# Side-chain swaps in an antibody Fv modelled against ParB

The starting design was a 240-residue antibody Fv, modelled on a largely helical surface of the chromosome partitioning protein ParB from Alphaproteobacteria. All structures and binding outcomes described here were computed predictions, not experimental measurements.

Target sequence: MMNEVLVRLDEIYVPVKLRKTLDEAEIEKIAESVMAEEAQRPVQVRQGKGRYVLISGLNQLEAVRALGEDTIQALIVQARRT

Starting design: VH: QVQLQESGPGLVKPSETLSLTCTVSGGSIESRIAFWGWIRQPPGKGLEWIGSIHFTGSTNYNPSLKSRVTISVDTSKNQFSLKMNSMTAADTAVYYCARIIKLHIYVDGNSIYPWINYWGQGTLVTVSS VL: QSALTQPPSVSGAPGQRVAISCTGSSANIGAGNAVHWYQQLPRTAPKLLIYGDDLRASGVPDRFSGSQSGTSASLVITGLQPEDEADYFCQSYDSSLNANVFGTGTKVTVL

Predicted complex (target, then binder):
Amino acid sequence: MMNEVLVRLDEIYVPVKLRKTLDEAEIEKIAESVMAEEAQRPVQVRQGKGRYVLISGLNQLEAVRALGEDTIQALIVQARRT
Amino acid sequence: QVQLQESGPGLVKPSETLSLTCTVSGGSIESRIAFWGWIRQPPGKGLEWIGSIHFTGSTNYNPSLKSRVTISVDTSKNQFSLKMNSMTAADTAVYYCARIIKLHIYVDGNSIYPWINYWGQGTLVTVSS
Amino acid sequence: QSALTQPPSVSGAPGQRVAISCTGSSANIGAGNAVHWYQQLPRTAPKLLIYGDDLRASGVPDRFSGSQSGTSASLVITGLQPEDEADYFCQSYDSSLNANVFGTGTKVTVL
Repeated sequence: MMNEVLVRLDEIYVPVKLRKTLDEAEIEKIAESVMAEEAQRPVQVRQGKGRYVLISGLNQLEAVRALGEDTIQALIVQARRT
Repeated sequence: QVQLQESGPGLVKPSETLSLTCTVSGGSIESRIAFWGWIRQPPGKGLEWIGSIHFTGSTNYNPSLKSRVTISVDTSKNQFSLKMNSMTAADTAVYYCARIIKLHIYVDGNSIYPWINYWGQGTLVTVSS
Repeated sequence: QSALTQPPSVSGAPGQRVAISCTGSSANIGAGNAVHWYQQLPRTAPKLLIYGDDLRASGVPDRFSGSQSGTSASLVITGLQPEDEADYFCQSYDSSLNANVFGTGTKVTVL
């Protein structure tokens, strides 16, 4: 309930390492779930310089994009300490 | 699993119109991320994109073939079709139907653009007088 | 012509490494459009091998890998097997043509 916010898709940077998690079959499944109005897990982002940085949920992001939406539900998480 | 099967005549006379149909099974033609396409391969040669259609009716055609090509979709039959006018001997090829996935990811200026995740078995079309 | 350029053939013994280049232009690979790879066994339809430059399709062994740099891409097969003898095609999107373009194809021969 708390910490979920709508963010614009164009404000989310997708790190290259997340590309390995891309799964088109999962994207299709998520798109059907969204169209059926089923509960969705928010993507996780952290605050970056100028944009949010995607931490998890690439397949969710792509499903929402494929449906033509401009925003997505996100949890803003703190970056891990270095 | 999605399967694609081409059907239509294997022999076409010069100047006539090719008409092929692709039947989609194991999944719905109504997909937001899928496009339904046609590719051809002359014997012993490479692959040539013909065009594609989204289930909503939106099309994209190879510019070099656009004047002769029409792709259509019939969602009630889970099918899509190719018509190609004015066939010549140069159009002799194996014709494939295909399921194409299009995703758009802006990562460092890179985008994942359309790729073919399923191909039909192909049907040889010979243009001969 | 708008084709992506590939060597006509490469060969290797079983267990060896082969690499297949795919050279494009600023209108396709150089525009940031991803490269996909297809394997075509003799007298069969092509099958997706690699998509998005370096992502393996389901069921593709990890001895197949892809990479991209500048206006070119590469498919590498390590641990070459006799069943890898096939034609390999790259594919990208050409932004100037608004169309898909395929590579010229490479025959891999296993010695």

Numbering is sequential along each chain. Binder residues carry the prefix VH or VL, and unprefixed residues belong to the target.

CDR-H3 spanned the site. At its base, VH Arg99 formed salt bridges with Glu24 and Glu28. Further out, VH Leu103, VH Ile105 and VH Val107 lay against Ile27, Leu22 and Val14, respectively, and VH Asp108 hydrogen-bonded to Tyr13. CDR-H1 reached Glu28, Ala66 and Leu67, while CDR-L2 gathered around Arg19.

A mutant's swaps were carried forward only if it outranked the running best.

## 1. VH Asp108Glu, VH Ser111Thr and VL Asp53Asn

The predicted effect of these three swaps on binding was positive, and the mutant became the running best. VH Glu108 only grazed Tyr13, where the aspartate had formed a hydrogen bond, and VL Asn53 gave up a salt bridge to Arg19. VH position 111 had no stable contact in either form. Elsewhere, VH Ile33 gained contact with Glu24 and VH Tyr106 with Arg65, while VL Tyr51 lost its hydrogen bond to the Leu22 backbone. The new packing may have outweighed the losses, but no single swap could be credited.

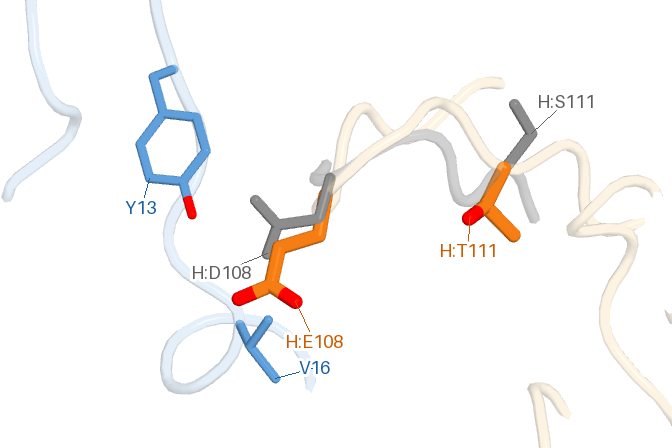
VH Asp108Glu and VH Ser111Thr, with old side chains in gray, new ones in orange, and target Tyr13 and Val16 in blue. In every panel, a dashed line is a polar contact in that particular model; the text follows the consensus of the predictions, so the two can differ.

## 2. VH Val107Ser, VH Glu108Tyr and VL Gly52Tyr

This combination was predicted to destabilize the complex severely, and no reliable pose emerged. VH Val107 had lightly touched Val14, Val16 and Arg19, and the VL Gly52 backbone had hydrogen-bonded to Arg19. Adding two aromatic rings while removing a nonpolar side chain may have spoiled the fit.

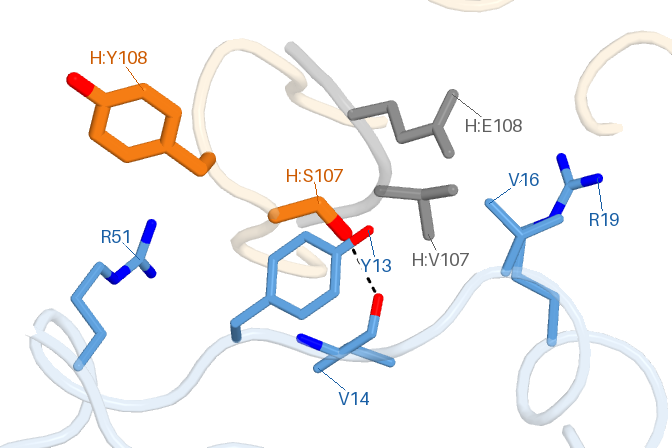
VH Val107Ser and VH Glu108Tyr with target Tyr13, Val14, Val16 and Arg19.

## 3. VH Ile105Asn, VH Asn117Lys and VL Asp54Tyr

After these swaps, predicted affinity was far lower, and the Fv could not be placed with confidence. Each replaced a contacting residue: VH Ile105 had rested on Leu22, VH Asn117 had hydrogen-bonded to Glu24, and VL Asp54 had formed a salt bridge with Arg19. Their separate costs were unresolved.

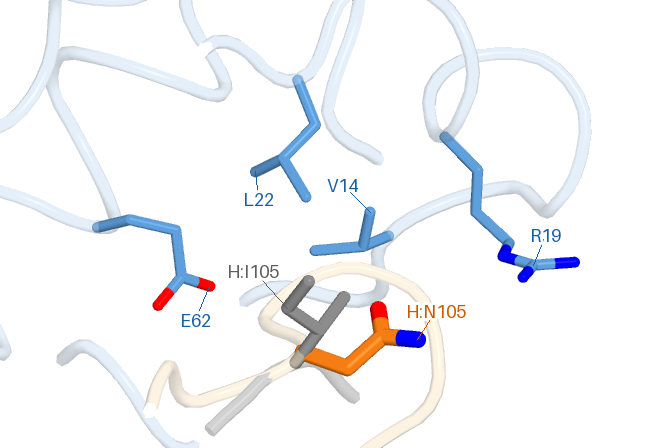
VH Ile105Asn, overlaid on the earlier design's pose, with target Val14, Arg19, Leu22 and Glu62.

## 4. VH Asn117Asp

Relative to the running best, modelled binding deteriorated sharply with VH Asn117Asp, leaving the pose uncertain. The asparagine amide had hydrogen-bonded to Glu24. Aspartate is similar in size but lacks that donor, and its negative charge probably repelled the glutamate.

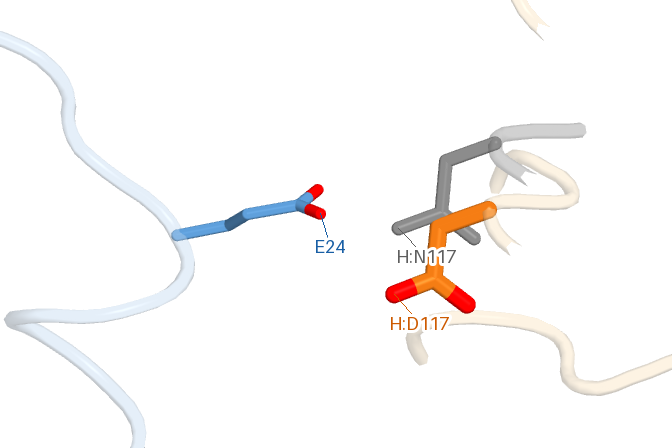
VH Asn117Asp with target Glu24.

## 5. VL Gly52Asp

For VL Gly52Asp, the prediction was likely worse binding. The aspartate kept the backbone hydrogen bond to Arg19 and added both packing and a salt bridge there, but VH Tyr106 lost contact with Arg65. An attractive local charge pair may have come at the expense of the wider fit.

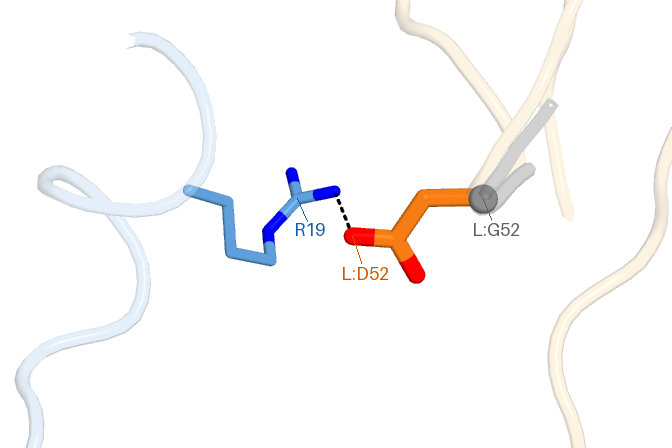
VL Gly52Asp with target Arg19.

## 6. VH Arg99Lys and VH Lys102Phe

With these two swaps, the Fv was expected to bind better, and it became the running best. VH Lys99 preserved the salt bridge to Glu28, and neither residue at VH position 102 engaged the target steadily. VH Arg32 gained contact with Met35 and VH Glu108 a hydrogen bond to Tyr13, while VH Ile33 left Glu24. The benefit may have been indirect, through the shape of CDR-H3.

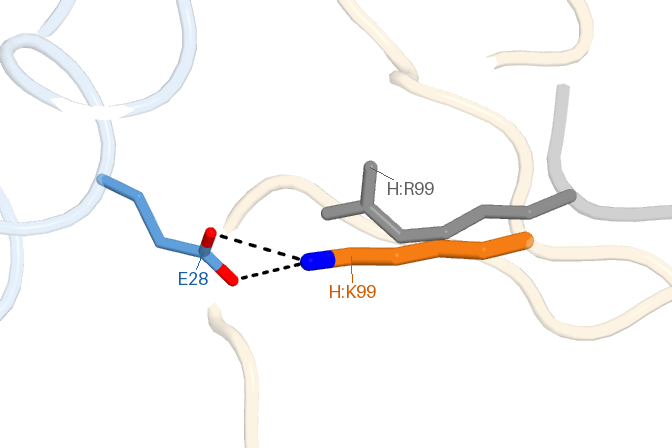
VH Arg99Lys with target Glu28.

## 7. VH Ile33Phe, VH Tyr106Asn and VL Gly52Glu

The computed effect of this set on binding was strongly negative, with no dependable pose. VH Ile33 had fitted against Ile27 and Glu28, VH Tyr106 against Arg65, and VL Gly52 beside Arg19. Crowding by phenylalanine or glutamate, or loss of the tyrosine ring, could each have contributed.

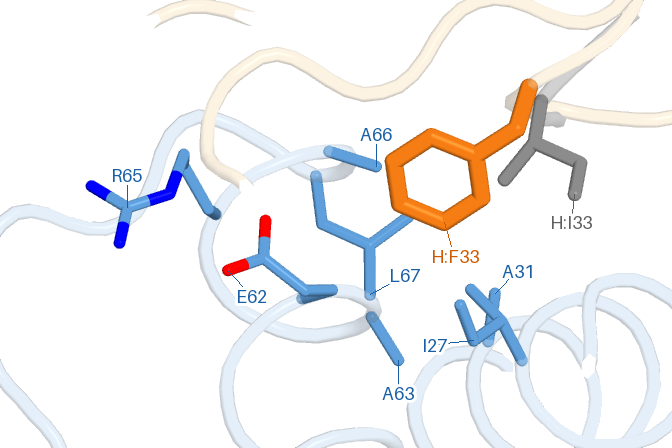
VH Ile33Phe, overlaid on the earlier design's pose, with target residues including Ile27, Ala31, Ala66 and Leu67.

## 8. VH Ser31Asp and VH Ile33Val

These CDR-H1 swaps greatly destabilized the modelled complex, and its geometry was unresolved. VH Ser31 had hydrogen-bonded to Glu28, so aspartate plausibly brought like charges together. Valine also offered less surface to Ile27 and Glu28 than isoleucine had.

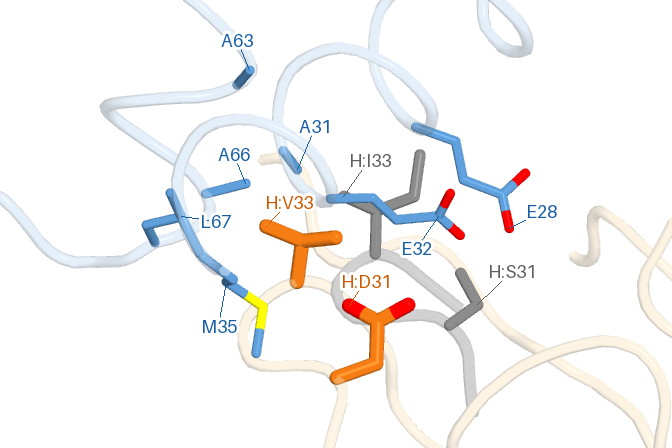
VH Ser31Asp and VH Ile33Val with target residues including Glu28, Ala31, Glu32 and Leu67.

## 9. VH Arg32Tyr, VH Glu108Asp and VL Gly52Ser

After these three swaps, computed affinity was lower. Each new residue nevertheless added contacts: VH Tyr32 with Glu28, Ala31 and Glu32, VH Asp108 with the Val14 backbone, and VL Ser52 through its side chain with Arg19. However, VH Lys99 lost its salt bridge to Glu28 and VH Ile101 its contact with Glu24, losses that may have mattered more.

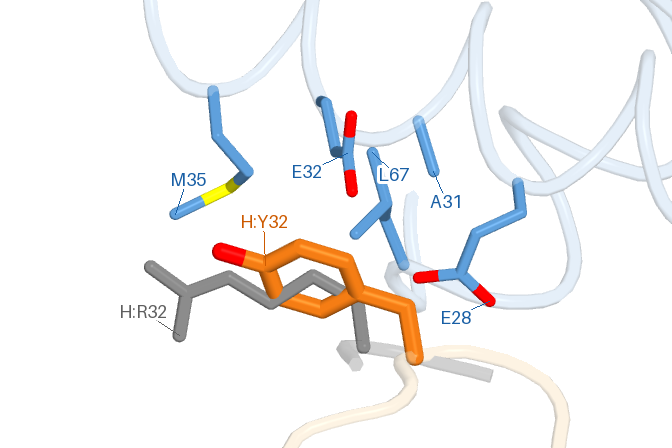
VH Arg32Tyr with target Glu28, Ala31, Glu32, Met35 and Leu67.

## 10. VH Ser31His and VL Asp54Asn

Against the running best, predicted binding deteriorated greatly with this pair. VH His31 retained the hydrogen bond to Glu28, although VH Ile33 shifted from Ile27 to Leu67. Neutral VL Asn54 scarcely reached Arg19. The lost salt bridge there was a plausible cause, but that swap was not tested alone.

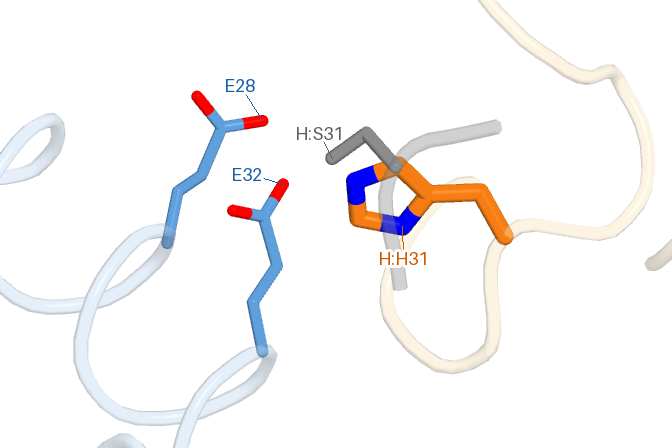
VH Ser31His with target Glu28 and Glu32.

## 11. VH Glu108Asp

For VH Glu108Asp alone, the prediction was likely much worse binding. Shorter by one methylene, the aspartate still touched Val16 but lost its hydrogen bond and packing with Tyr13, pairing with Arg19 instead. VH Tyr106 left Arg65, and VL Arg56 came close to the similarly charged Lys20. Glutamate's reach appeared useful in this background.

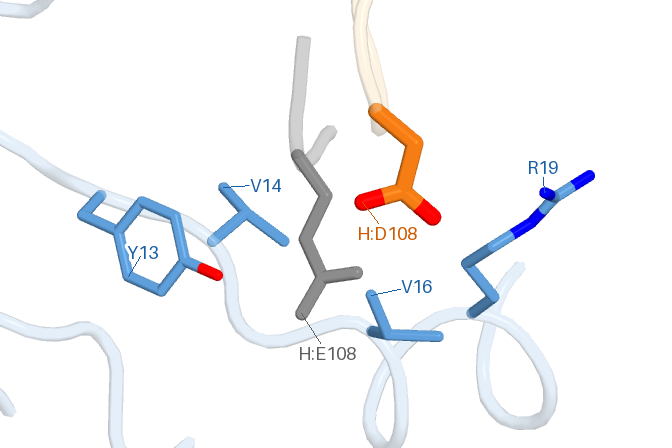
VH Glu108Asp with target Tyr13, Val14, Val16 and Arg19.

## 12. VH Arg32Asn, VH Tyr106Phe and VH Trp115Tyr

With these swaps made, the Fv was expected to bind far worse. The shorter VH Asn32 kept Leu67 but lost Met35, whereas both aromatic replacements preserved their predecessors' contacts. VH Glu108 also lost its hydrogen bond to Tyr13. New contacts, from VH Ile33 to Glu24 and from VH Tyr113 to Arg19, apparently did not compensate.

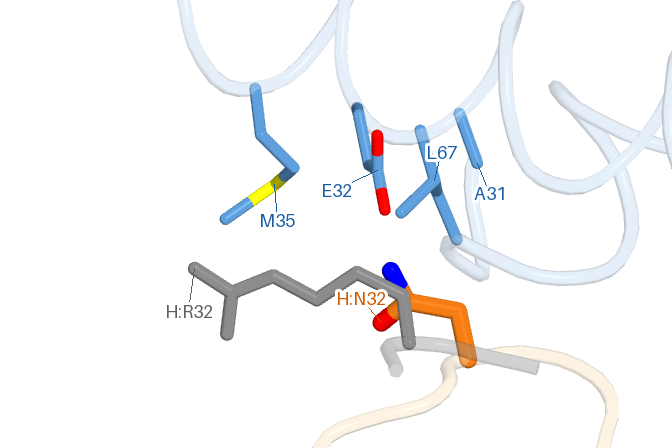
VH Arg32Asn with target Ala31, Glu32, Met35 and Leu67.

## 13. VL Gly52Trp

The modelled effect of VL Gly52Trp on binding was negative. The backbone hydrogen bond survived, and the indole settled against Arg19 and Leu22. CDR-H3 contacts rearranged, however: VH Ile105 moved from Leu22 to Val14, VH Val107 left Arg19, and VH Lys99 lost its salt bridge to Glu28. The ring may have competed with that loop for space.

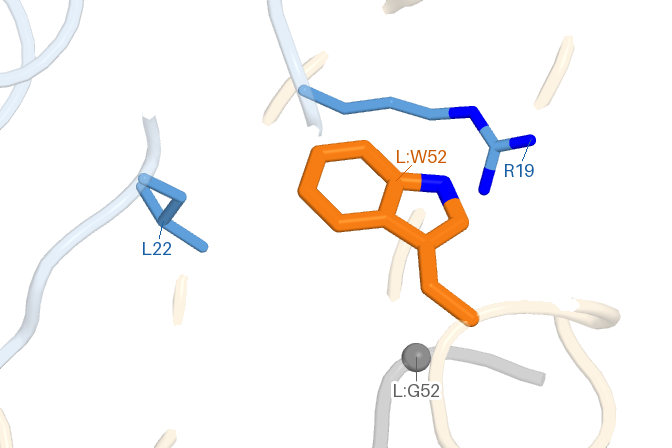
VL Gly52Trp with target Arg19 and Leu22.

## 14. VH Arg32Lys, VH Ile101Arg and VH Tyr106Phe

Together, these swaps were predicted to destabilize the complex greatly, and no trustworthy pose remained. The original residues had contacted Met35 and Leu67, Glu24, and Arg65, respectively. VH Ile101Arg was the least conservative swap and may have been hard to accommodate even beside an acid, though its role was not isolated.

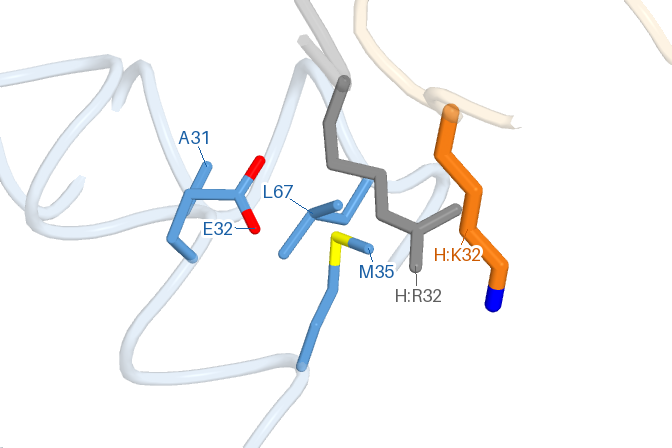
VH Arg32Lys with target Ala31, Glu32, Met35 and Leu67.

## 15. VH Asn117Arg

After VH Asn117Arg, predicted affinity was lower. Arginine turned a by-then marginal contact with Glu24 into a salt bridge, but VH Tyr106 lost Arg65 and VL Leu55 lost Arg19. Since aspartate had also fared poorly, the position seemed to suit a compact, neutral side chain.

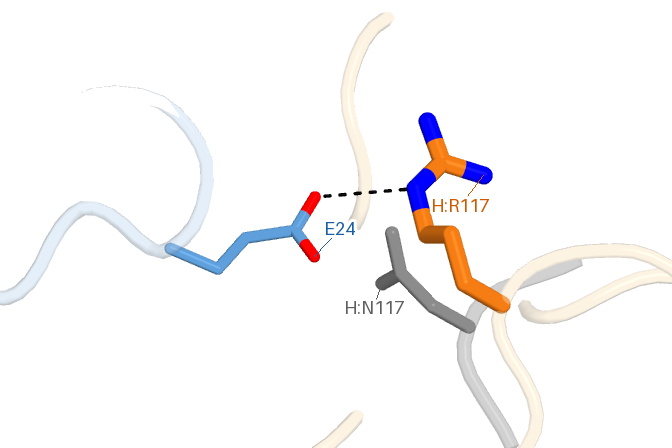
VH Asn117Arg with target Glu24.

## 16. VH Asn110Ser

Relative to the running best, computed binding improved with VH Asn110Ser, and the swap was kept. The asparagine had made no persistent contact, whereas serine hydrogen-bonded to Arg19. Its short side chain may have placed the hydroxyl well enough to offset the loss of VL Leu55 packing against that arginine.

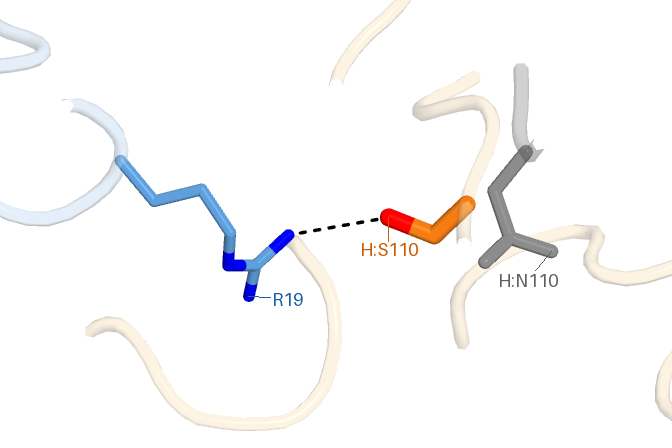
VH Asn110Ser with target Arg19.

## 17. VH Phe35Tyr, VH Lys99Arg and VH Glu108Asp

The prediction for this trio was likely much worse binding. VH position 35 still lacked a stable contact, and VH Arg99 kept the Glu28 salt bridge. VH Glu108 had lain along Tyr13, Pro15 and Val16, hydrogen-bonding to Tyr13 and to the backbones of Val14 and Val16. Aspartate retained only the Val16 packing. VH Tyr106 also left Arg65, and VL Leu55 left Lys20. The resemblance to mutant 11 pointed to the shortened acid as a contributor.

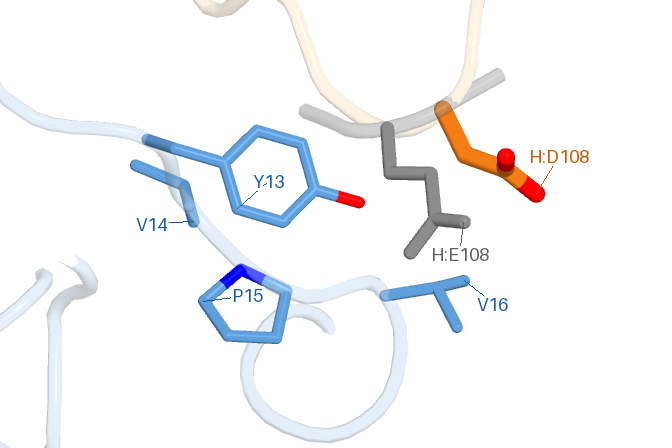
VH Glu108Asp with target Tyr13, Val14, Pro15 and Val16.

## 18. VH Arg32Trp

With VH Arg32Trp, the Fv was expected to bind better, and the swap was retained. Tryptophan contacted Met35 and Leu67 just as arginine had, so the contact partners alone did not explain the gain. A broad, uncharged indole probably suited these nonpolar residues better.

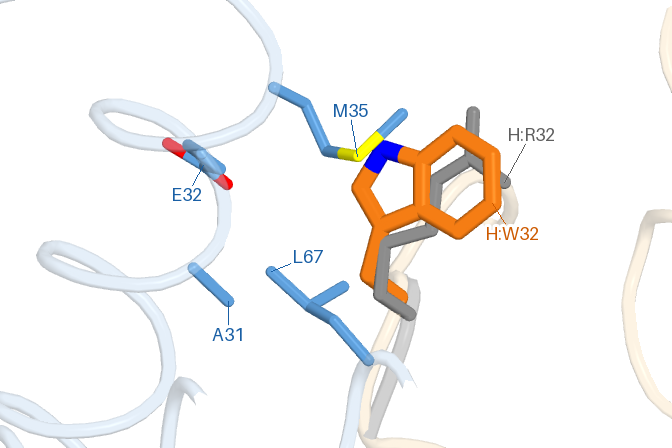
VH Arg32Trp with target Ala31, Glu32, Met35 and Leu67.

## Final design and target preferences

Mutant 18 was the overall best, with a confidently modelled interface and far better predicted binding than the start. It carried VH Arg32Trp, VH Arg99Lys, VH Lys102Phe, VH Asp108Glu, VH Asn110Ser, VH Ser111Thr and VL Asp53Asn.

Final design: VH: QVQLQESGPGLVKPSETLSLTCTVSGGSIESWIAFWGWIRQPPGKGLEWIGSIHFTGSTNYNPSLKSRVTISVDTSKNQFSLKMNSMTAADTAVYYCAKIIFLHIYVEGSTIYPWINYWGQGTLVTVSS VL: QSALTQPPSVSGAPGQRVAISCTGSSANIGAGNAVHWYQQLPRTAPKLLIYGNDLRASGVPDRFSGSQSGTSASLVITGLQPEDEADYFCQSYDSSLNANVFGTGTKVTVL

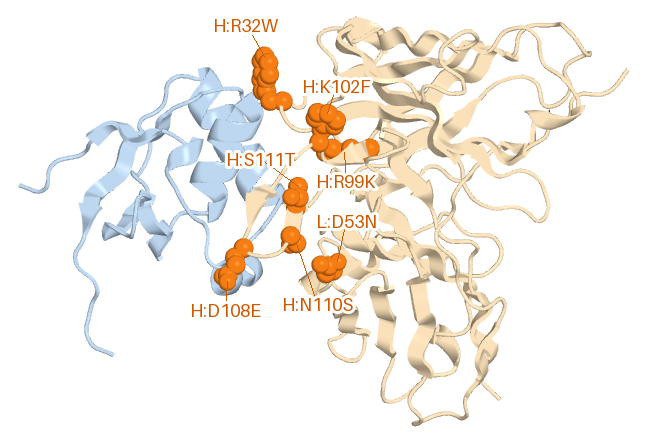
The final complex, with the target in pale blue, the binder in pale orange, and side chains that differ from the start as orange spheres.

The predictions favored a binder that covered the target's nonpolar residues: tryptophan at VH 32 on Met35 and Leu67, and aliphatic side chains at VH 33, 103, 105 and 107 across Ile27, Leu22 and Val14. Single swaps also supported glutamate over aspartate at VH 108, along Tyr13 to Val16, and serine at VH 110, although its hydrogen bond to Arg19 was not among the final contacts. Around the target's charges, the favored design met Glu28 with VH Ser31 and VH Lys99, Glu24 with VH Ile101 and VH Trp115, Arg65 with VH Tyr106, and Arg19 with VL Asp54 and the VL Gly52 backbone.

The predictions disfavored every replacement tried for VL Gly52, and either charge at VH 117. Less directly, combined swaps argued against an acid at VH 31 and against removing the acid at VL 54. New salt bridges or extra packing were not favored when they came with the loss of VH Tyr106 from Arg65 or VH Lys99 from Glu28.